Q: The target is a restriction endonuclease from Enterobacterales: MIKKSYNLWDLRLVVKKISPSDVKYIKLGPGGKWEAECIDTGIIKFGYHETPNQLCIDGKWAEVHEIWKIIRGSKTGTATSDLNQIKVFYTAQEDTVFITFYGGFLYWCRPTGDVTVLQDGSRIRQTIDGWHNRSINGTIFTISSINGELNATHGFRGTICNVKKAEYVIRKINDEYSPEIIEFDLAETSYLNSIRQLCKLLTWQDFELLVDLIFSQSGWRRVGSLGKTQKTIDLVLELLTTRENALVQVKSIADNATLDEYVKRFHECDAYDRMFFVWHSGPLNEEQQIDGVTLIGPEKLSEIILESGLTRWLRKKVW

The starting design is a 64-residue minibinder: MNEEEFERKLRKLAILISMAVGALEIMAQSGGNATRREKRLFERILQNIAWTIEDLEEMLEEAS

The two are predicted to dock like this:
């Protein structure tokens, strides 16, 4: 290390991507009954209790196949499927990723070690660092954040199957973006910065109008105004679906002293369910957590303007 | 070594470096007040650069 203040780069660069050769789906018990245990303790648990463990360890797959042909009553295709699933569980190496679904998340792990047979006849393997519902950089895998074809794997009737889009899963785990995605994100980020700069050019009257348009598009109905000044307006809003009411404070330039005063008044006045505090300029941290208050500063404001389709309106208002 | 894959990785690296410069320019326009999104984008690009370099180094070592 050349300088102590530069350790941030070293920390990010030590995060290694995984390079698995294969991705498998596993159902953790009938109806998922082992999901909580497996995820909590970092194991992969497997049934097929009638399978002789030693034959699998010894690689005597023809003998395992014959056993399952007998169990399945000569349904050879079903017995072959049984064999293939058992073989995967016993032979998967640390370069295999297992995935499963639990609690609205996608979980993944990598197997390690040998098979252990439990007293009830079930089999387990250990995992490298447990089950994860996040990418290697911490991005959470919800059902809504992964493609529907992968989500449909949850409906598999057997125990273990191949994942058709293994490369998609691997890239999601690694947070590995294509150049096209990075280029899109770069362009969007540049545009958001431009939107923030244009907001600074708004008159206070036009900034109030912008905020009013944003909330109107979001399902809020304006039911009044309080404390009007030429540089400040208190909007009173009602959300028709919930009958919630809200106070909106609109400030072109804001700081902590201003915010603290409005927060105090909001908390002392028990008339409103929520307060929104909206500004485009000034030394105010928009990441604060304040009970009953939603902060919409320059970063959030630019994102809302983009998503609301108000960018052309803004461009016209400032020139 | 797989020369086609190596060349593909080199082109990817060049693109990523160009994008890193673009991300720096955006942050510079923010006057020292880069947003969280801007910082995360830059960090992501740099991580992809580092991984691509590691892949290239591994491919060169496997050629021995």
């Amino acid at each position: 290390m050349i300088k102590k203040s530069y350790n941030l780069w070293d920390l990010r660069l030590v995060v290694k991507k995984i390079s698995p050769s294969d991705v498998k789906y596993i159902k953790l018990g009938p109806g998922g009954k082992w999901e909580a245990e497996c995820i909590d303790t970092g194991i992969i648990k497997f049934g097929y209790h009638e399978t002789p463990n030693q034959l699998c360890i010894d690689g005597k797959w023809a003998e395992v196949h014959e056993i399952w042909k007998i169990i399945r009553g000569s349904k050879t295709g079903t017995a072959t499927s049984d064999l293939n699933q058992i073989k995967v569980f016993y032979t998967a190496q640390e370069d295999t990723v297992f995935i499963t679904f639990y609690g609205g998340f996608l979980y993944w792990c990598r197997p390690t070690g040998d098979v252990t047979v439990l007293q009830d006849g079930s089999r387990i393997r250990q995992t490298i660092d447990g089950w994860h519902n996040r990418s290697i950089n911490g991005t959470i895998f919800t059902i809504s954040s992964i493609n529907g074809e992968l989500n449909a794997t949850h409906g598999f009737r057997g125990t273990i199957c191949n994942v058709k889009k293994a490369e998609y899963v691997i890239r999601k785990i690694n947070d590995e973006y294509s150049p096209e995605i990075i280029e899109f994100d770069l362009a969007e980020t540049s545009y958001l910065n431009s939107i923030r700069q244009l907001c600074k050019l708004l008159t206070w009257q036009d900034f109030e109008l912008l905020v009013d348009l944003i909330f109107s598009q979001s399902g809020w109905r304006r039911v009044g105004s309080l404390g009007k000044t030429q540089k400040t307006i208190d909007l009173v809003l009602e959300l028709l679906t919930t009958r919630e009411n809200a106070l909106v404070q609109v400030k072109s330039i804001a700081d902590n002293a201003t915010l603290d005063e409005y927060v105090k008044r909001f908390h002392e006045c028990d008339a409103y369910d929520r307060m929104f505090f909206v500004w485009h300029s000034g030394p105010l941290n928009e990441e604060q957590q304040i009970d009953g208050v939603t902060l919409i500063g320059p970063e959030k404001l630019s994102e809302i303007i983009l998503e609301s389709g108000l960018t052309r309106w803004l461009r016209k208002k400032v020139w | 070594m797989n020369e086609e894959e190596f060349e593909r990785k080199l082109r990817k690296l060049a693109i990523l470096i160009s994008m890193a410069v673009g991300a720096l320019e955006i942050m510079a326009q923010s006057g020292g007040n880069a947003t969280r999104r801007e910082k995360r984008l830059f960090e992501r690009i740099l991580q992809n650069i580092a991984w691509t370099i590691e892949d290239l180094e591994e491919m060169l070592e496997e050629a021995s």

Where do they meet?

A: All structures and outcomes here come from computation, not measurement. The binder's first helix lies against a target helix, from Pro179 to Asn193. Its second helix shares that surface, pairs with nearby glutamates and reaches target loops around Val15, Asn137 and Asn174. Each variant builds on the best design so far, the template.

Q: Binder Ile26 touches target Leu186, Thr189 and Ser190; binder Glu54 grazes target Leu13. How do isoleucine 26 to leucine and glutamate 54 to asparagine affect binding?

A: Predicted strength is essentially unaffected, so the template stays. Leu26 keeps target Thr189 and Ser190, as suits a conservative substitution; Asn54 finds no stable partner.

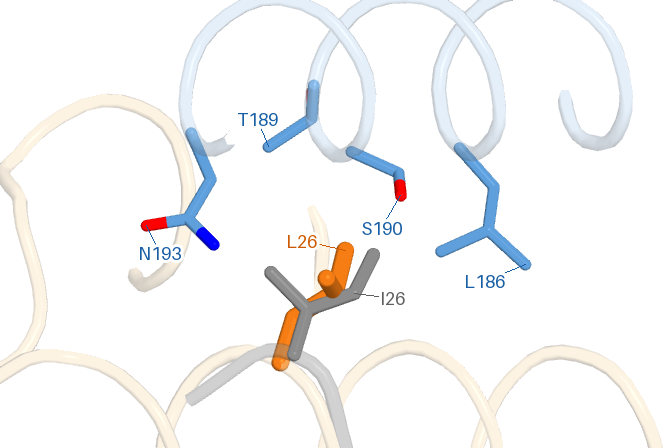
Isoleucine 26 (gray) to leucine (orange), with target Leu186, Thr189 and Ser190 (blue). Each close-up shows one of several predicted models, with close polar atoms joined by dashes; some don't hold up in repeat predictions, and the text doesn't count them.

Q: Binder Ile15 brushes target Pro179, and binder Glu57 has no regular contact. Would isoleucine 15 to alanine with glutamate 57 to isoleucine beat the template?

A: Most likely, the prediction says, and this becomes the template. Neither new residue steadily touches the target, so contacts leave the gain unexplained.

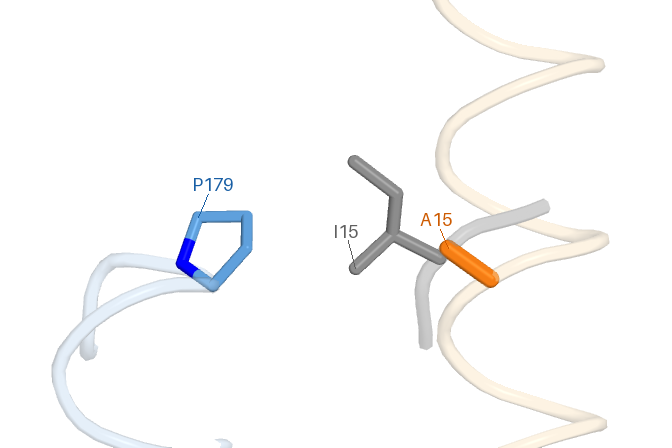
Isoleucine 15 to alanine, beside target Pro179.

Q: Binder Glu43 has no steady partner here, and binder Arg44 rests on target Tyr177. Which way does binding move with glutamate 43 to alanine and arginine 44 to threonine?

A: Downward, as modelled. Thr44 still meets target Tyr177, but binder Glu38 leaves target Thr189. The cause is unclear.

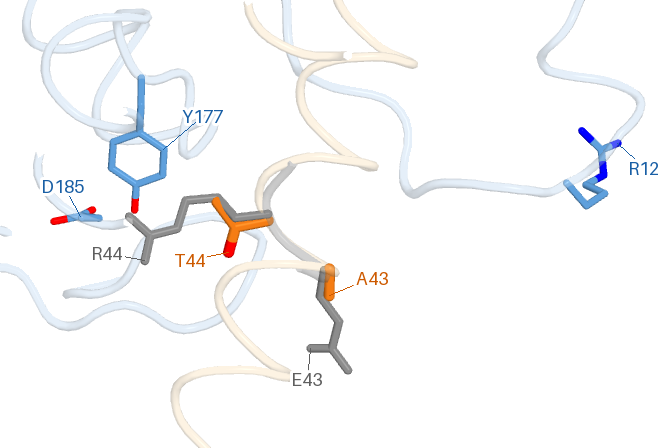
Arginine 44 to threonine and glutamate 43 to alanine, with target Arg12, Tyr177 and Asp185.

Q: Binder Arg36 pairs with target Glu287. Binder Trp51 hydrogen-bonds to the target's Val15 backbone amid Lys17, Ile136, Asn174 and Glu176. What do arginine 36 to histidine and tryptophan 51 to aspartate do?

A: Predicted strength decreases sharply, and no reliable pose emerges. Losing a salt bridge and replacing a broad ring with a small acid may both contribute.

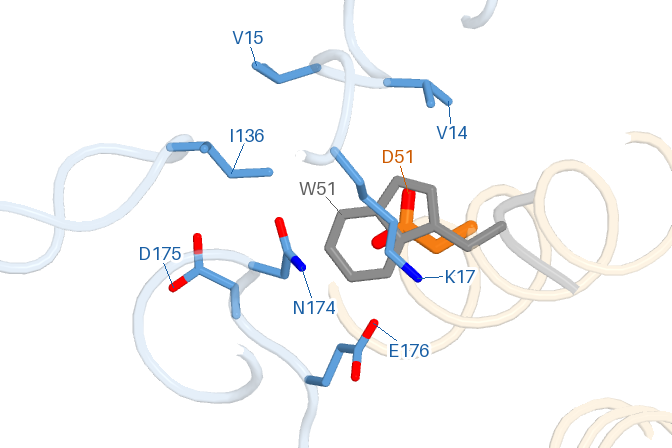
Tryptophan 51 to aspartate, among target Val15, Lys17, Ile136 and Asn174.

Q: Would tryptophan 51 to tyrosine, between those same loops, beat the template alongside glutamate 54 to asparagine, at a currently unengaged position?

A: Yes, by prediction, and both carry forward. Tyr51 hydrogen-bonds to the target backbone at Lys16 and Asn174; Asn54 meets target Arg12 and bonds to Leu13's backbone. Asn54 had no partner alongside tryptophan, so the smaller ring may let this helix settle closer.

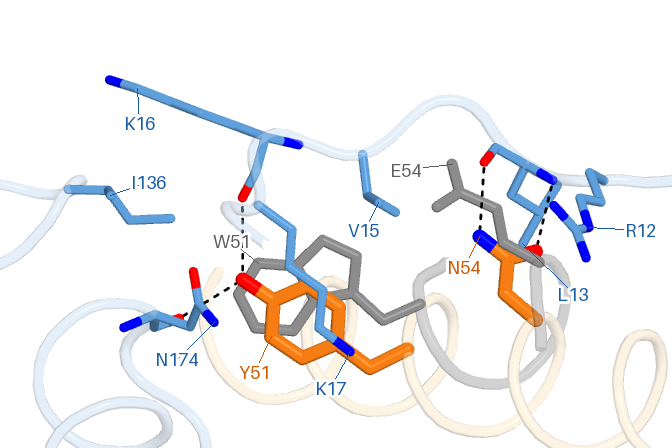
Tryptophan 51 to tyrosine and glutamate 54 to asparagine, with target Arg12, Leu13, Lys16 and Asn174.

Q: Binder Asp55 sits near like-charged target Glu176; binder Glu61 engages target Leu8, Trp9 and Arg12. Where do aspartate 55 to glutamine and glutamate 61 to aspartate take binding?

A: Downward in the prediction. Gln55 gains a hydrogen bond to target Glu176, but Asp61 keeps only the Arg12 salt bridge, probably lacking the reach for the rest.

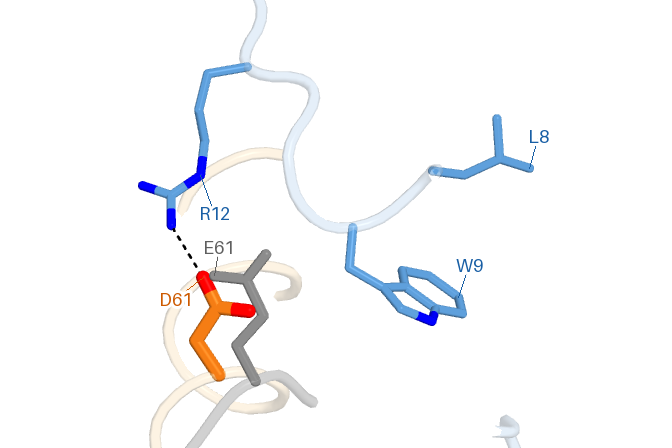
Glutamate 61 to aspartate, with target Leu8, Trp9 and Arg12.

Q: Binder Met19 covers target Pro179, Ile182, Glu183 and Leu186; binder Leu41 covers target Asp185, Leu186 and Thr189. What is the impact of methionine 19 to glycine with leucine 41 to tyrosine?

A: Computed strength falls steeply. Gly19 only skims target Leu186, while Tyr41 bonds to the target's Ile182 backbone. Glycine likely sacrifices packing and helix stability, though tyrosine may share the blame.

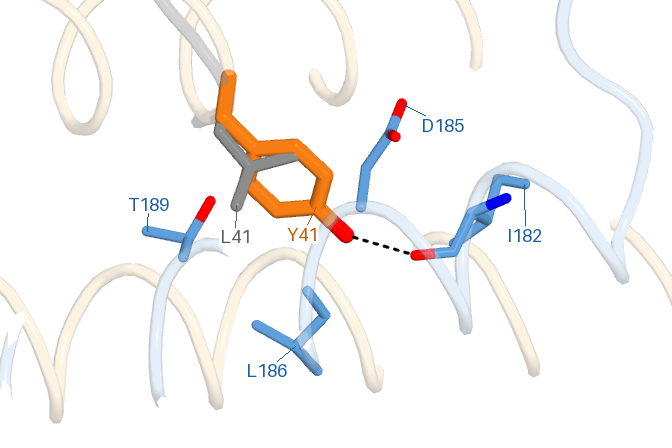
Leucine 41 to tyrosine, with target Ile182, Asp185, Leu186 and Thr189.

Q: Binder Glu38 touches target Thr189 and pairs with Arg196; binder Tyr51 sits between the target loops. Would glutamate 38 to valine with tyrosine 51 to glycine win?

A: Probably not; it is predicted to fall far short, without a dependable pose. Removing both ring and salt bridge plausibly loosens two separate anchors.

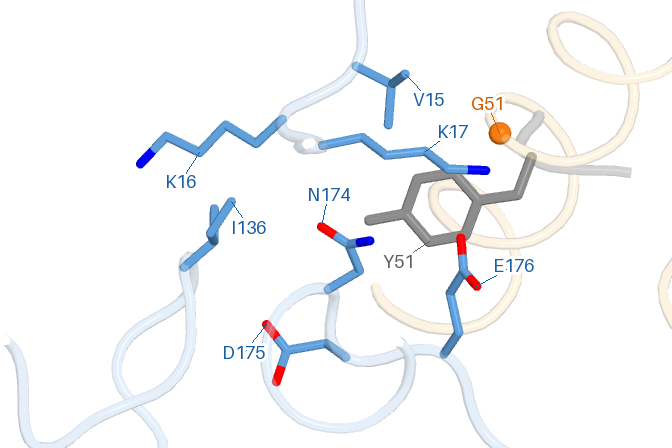
Tyrosine 51 to glycine, among target Val15, Lys17, Asn174 and Glu176.

Q: Binder Met19 and Ile26 line the target helix from Pro179 to Ser190. Which direction follows methionine 19 to leucine and isoleucine 26 to leucine?

A: Upward: predicted binding improves, giving a new template. Leu19 holds target Pro179, Ile182 and Glu183, and Leu26 keeps isoleucine's partners. Leucine may fit position 19 more snugly, but no variant isolates it.

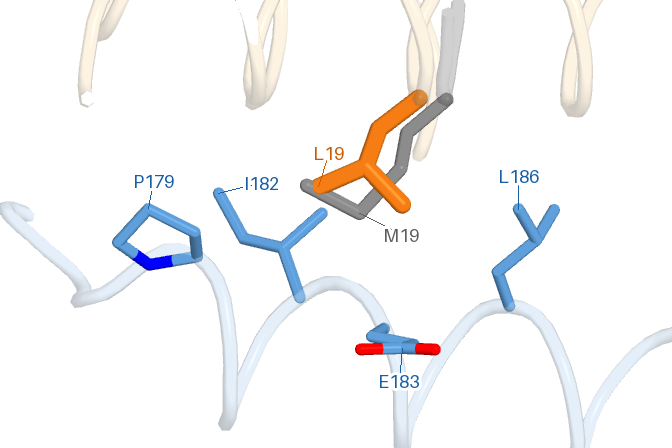
Methionine 19 to leucine, with target Pro179, Ile182, Glu183 and Leu186.

Q: Binder Leu16 lightly contacts target Pro179 and Ile182, and binder Ala23 just reaches target Leu186. What effect do leucine 16 to glycine and alanine 23 to leucine have?

A: Modelled strength decreases greatly. Leu23 settles on target Leu186, but binder residues 12, 15, 16 and 19 all lose target Pro179. Glycine may unsettle that stretch of helix.

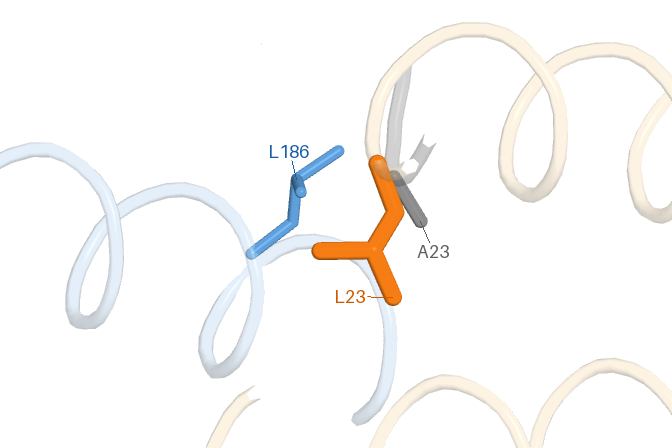
Alanine 23 to leucine, beside target Leu186.

Q: Binder Arg37 forms salt bridges with target Glu188 and Glu303, and binder Leu19 covers the target's Pro179 patch. Would leucine 19 to alanine with arginine 37 to glutamate do better?

A: Probably not; expected binding is far weaker. Ala19 hardly reaches the target. Glu37 pairs with target Arg196 but faces Glu299 and Glu303, suggesting repulsion on top of lost packing.

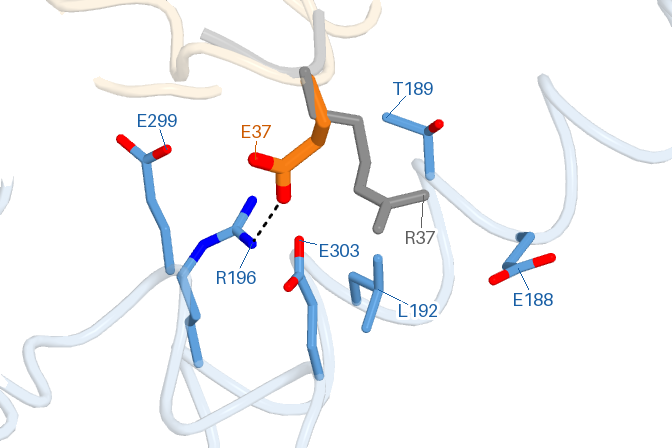
Arginine 37 to glutamate, with target Glu188, Arg196, Glu299 and Glu303.

Q: Binder Leu41 now lies on target Asp185 and Leu186. Which way does leucine 41 to tyrosine move binding, together with leucine 19 to alanine?

A: Far downward by prediction, with no trustworthy pose. A small residue at 19 and a bulky ring at 41 may both fit the target helix poorly.

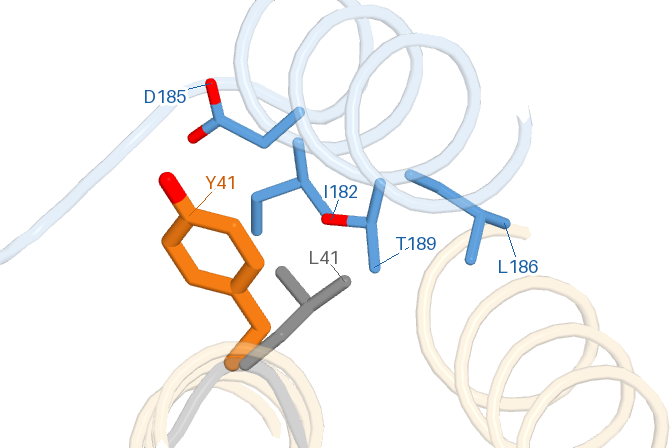
Leucine 41 to tyrosine, laid onto the template's pose, with target Ile182, Asp185 and Leu186.

Q: Thr35, in the binder's loop, hydrogen-bonds to target Glu299; binder Arg36 engages target Glu287 and Glu299. What do threonine 35 to tyrosine and arginine 36 to valine do?

A: Predicted strength drops heavily. Tyr35 bonds to target Arg196, but Val36 cannot pair with target Glu287, a loss that may outweigh the new bond.

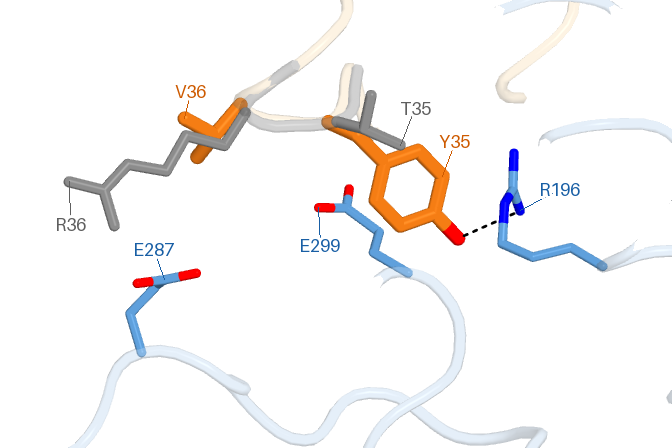
Threonine 35 to tyrosine and arginine 36 to valine, with target Arg196, Glu287 and Glu299.

Q: Binder Ala23 grazes target Leu186; binder Arg44 touches target Tyr177 and pairs with Asp185. Would alanine 23 to isoleucine with arginine 44 to threonine beat the template?

A: Most likely, as computed, and it becomes the template. Ile23 presses against target Leu186; Thr44 keeps target Tyr177 and bonds to Asn137. Since Thr44 also appears in a losing variant, the added packing at 23 may matter more.

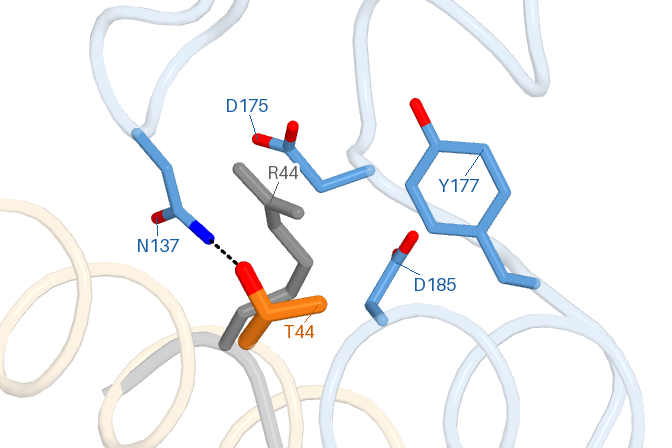
Arginine 44 to threonine, with target Asn137, Tyr177 and Asp185.

Q: Binder Glu7 and Lys39 lack lasting target contacts. Does binding shift with glutamate 7 to arginine and lysine 39 to arginine?

A: No clear change is predicted, and the template stands. Arg7 stays unengaged and Arg39 merely brushes target Glu287, probably too little to matter.

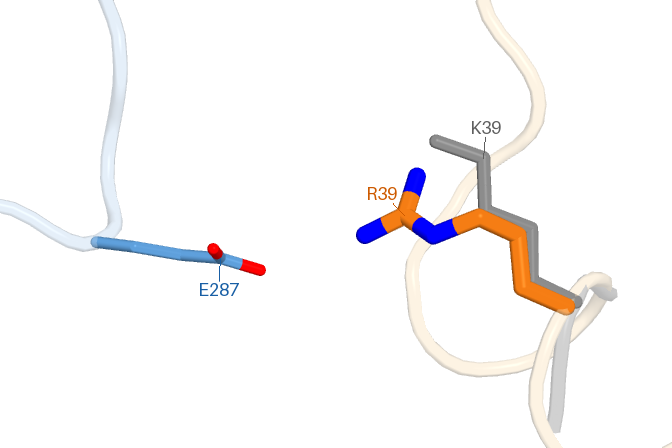
Lysine 39 to arginine, near target Glu287.

Q: Binder Leu19 meets target Pro179, Ile182 and Glu183; binder Thr35 rests on target Glu299. What is the impact of leucine 19 to threonine and threonine 35 to histidine?

A: Computed strength decreases sharply. His35 meets target Arg196 and Glu299, and Thr19 target Ile182 and Leu186, but binder residues 15, 16 and 19 lose target Pro179. Threonine may be too short and polar there.

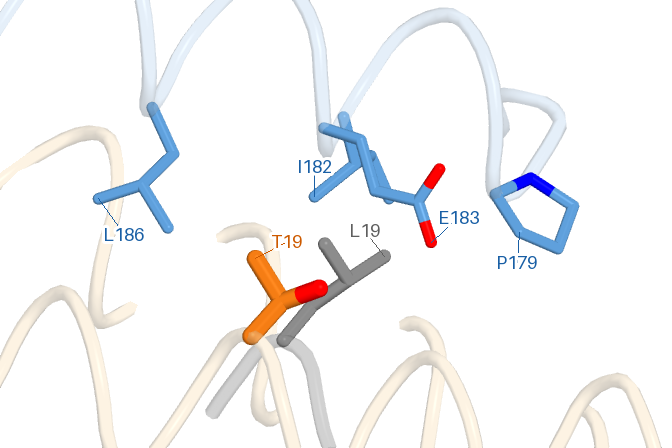
Leucine 19 to threonine, with target Pro179, Ile182 and Leu186.

Q: Binder Glu25 has no steady partner, while binder Glu43 now pairs with target Lys16 and touches Asn137. Would glutamate 25 to glutamine with glutamate 43 to alanine come out ahead?

A: Probably not; it is predicted to fall short. Gln25 stays unengaged and Ala43 loses the salt bridge. That may contribute, but cannot explain the earlier Ala43 variant, whose template lacks the bridge.

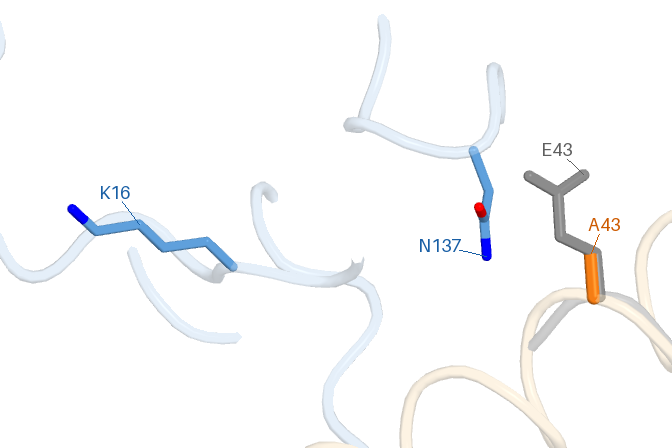
Glutamate 43 to alanine, with target Lys16 and Asn137.

Q: Which design is best overall?

A: The template carrying Ala15, Leu19, Ile23, Leu26, Thr44, Tyr51, Asn54 and Ile57. It has a confidently modelled interface and is predicted to bind far better than the start: MNEEEFERKLRKLAALISLAVGILELMAQSGGNATRREKRLFETILQNIAYTINDLIEMLEEAS

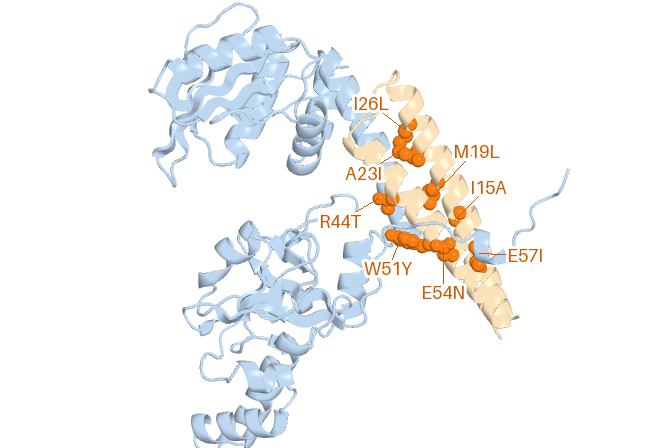
The final complex, with the target pale blue, the binder pale orange and substituted side chains as orange spheres.

Q: What does this target want from a binder?

A: The predictions favor aliphatic side chains at binder positions 19, 23, 26 and 41, covering the target helix from Pro179 to Ser190. They favor arginines at 36 and 37 facing target Glu287, Glu188 and Glu303, and an aromatic at 51 that hydrogen-bonds to loop backbone, preferably tyrosine accompanied by Asn54. Binder Glu43 and Thr44 suit the area around target Asn137, and binder Glu61 has the length to reach target Trp9 and Arg12.

They disfavor small residues at 19, glycine at 16 or 51, acids at 37 or 51, tyrosine at 41, alanine at 43 and rings at 35. Because the substitutions come in pairs, each single-position preference remains an inference.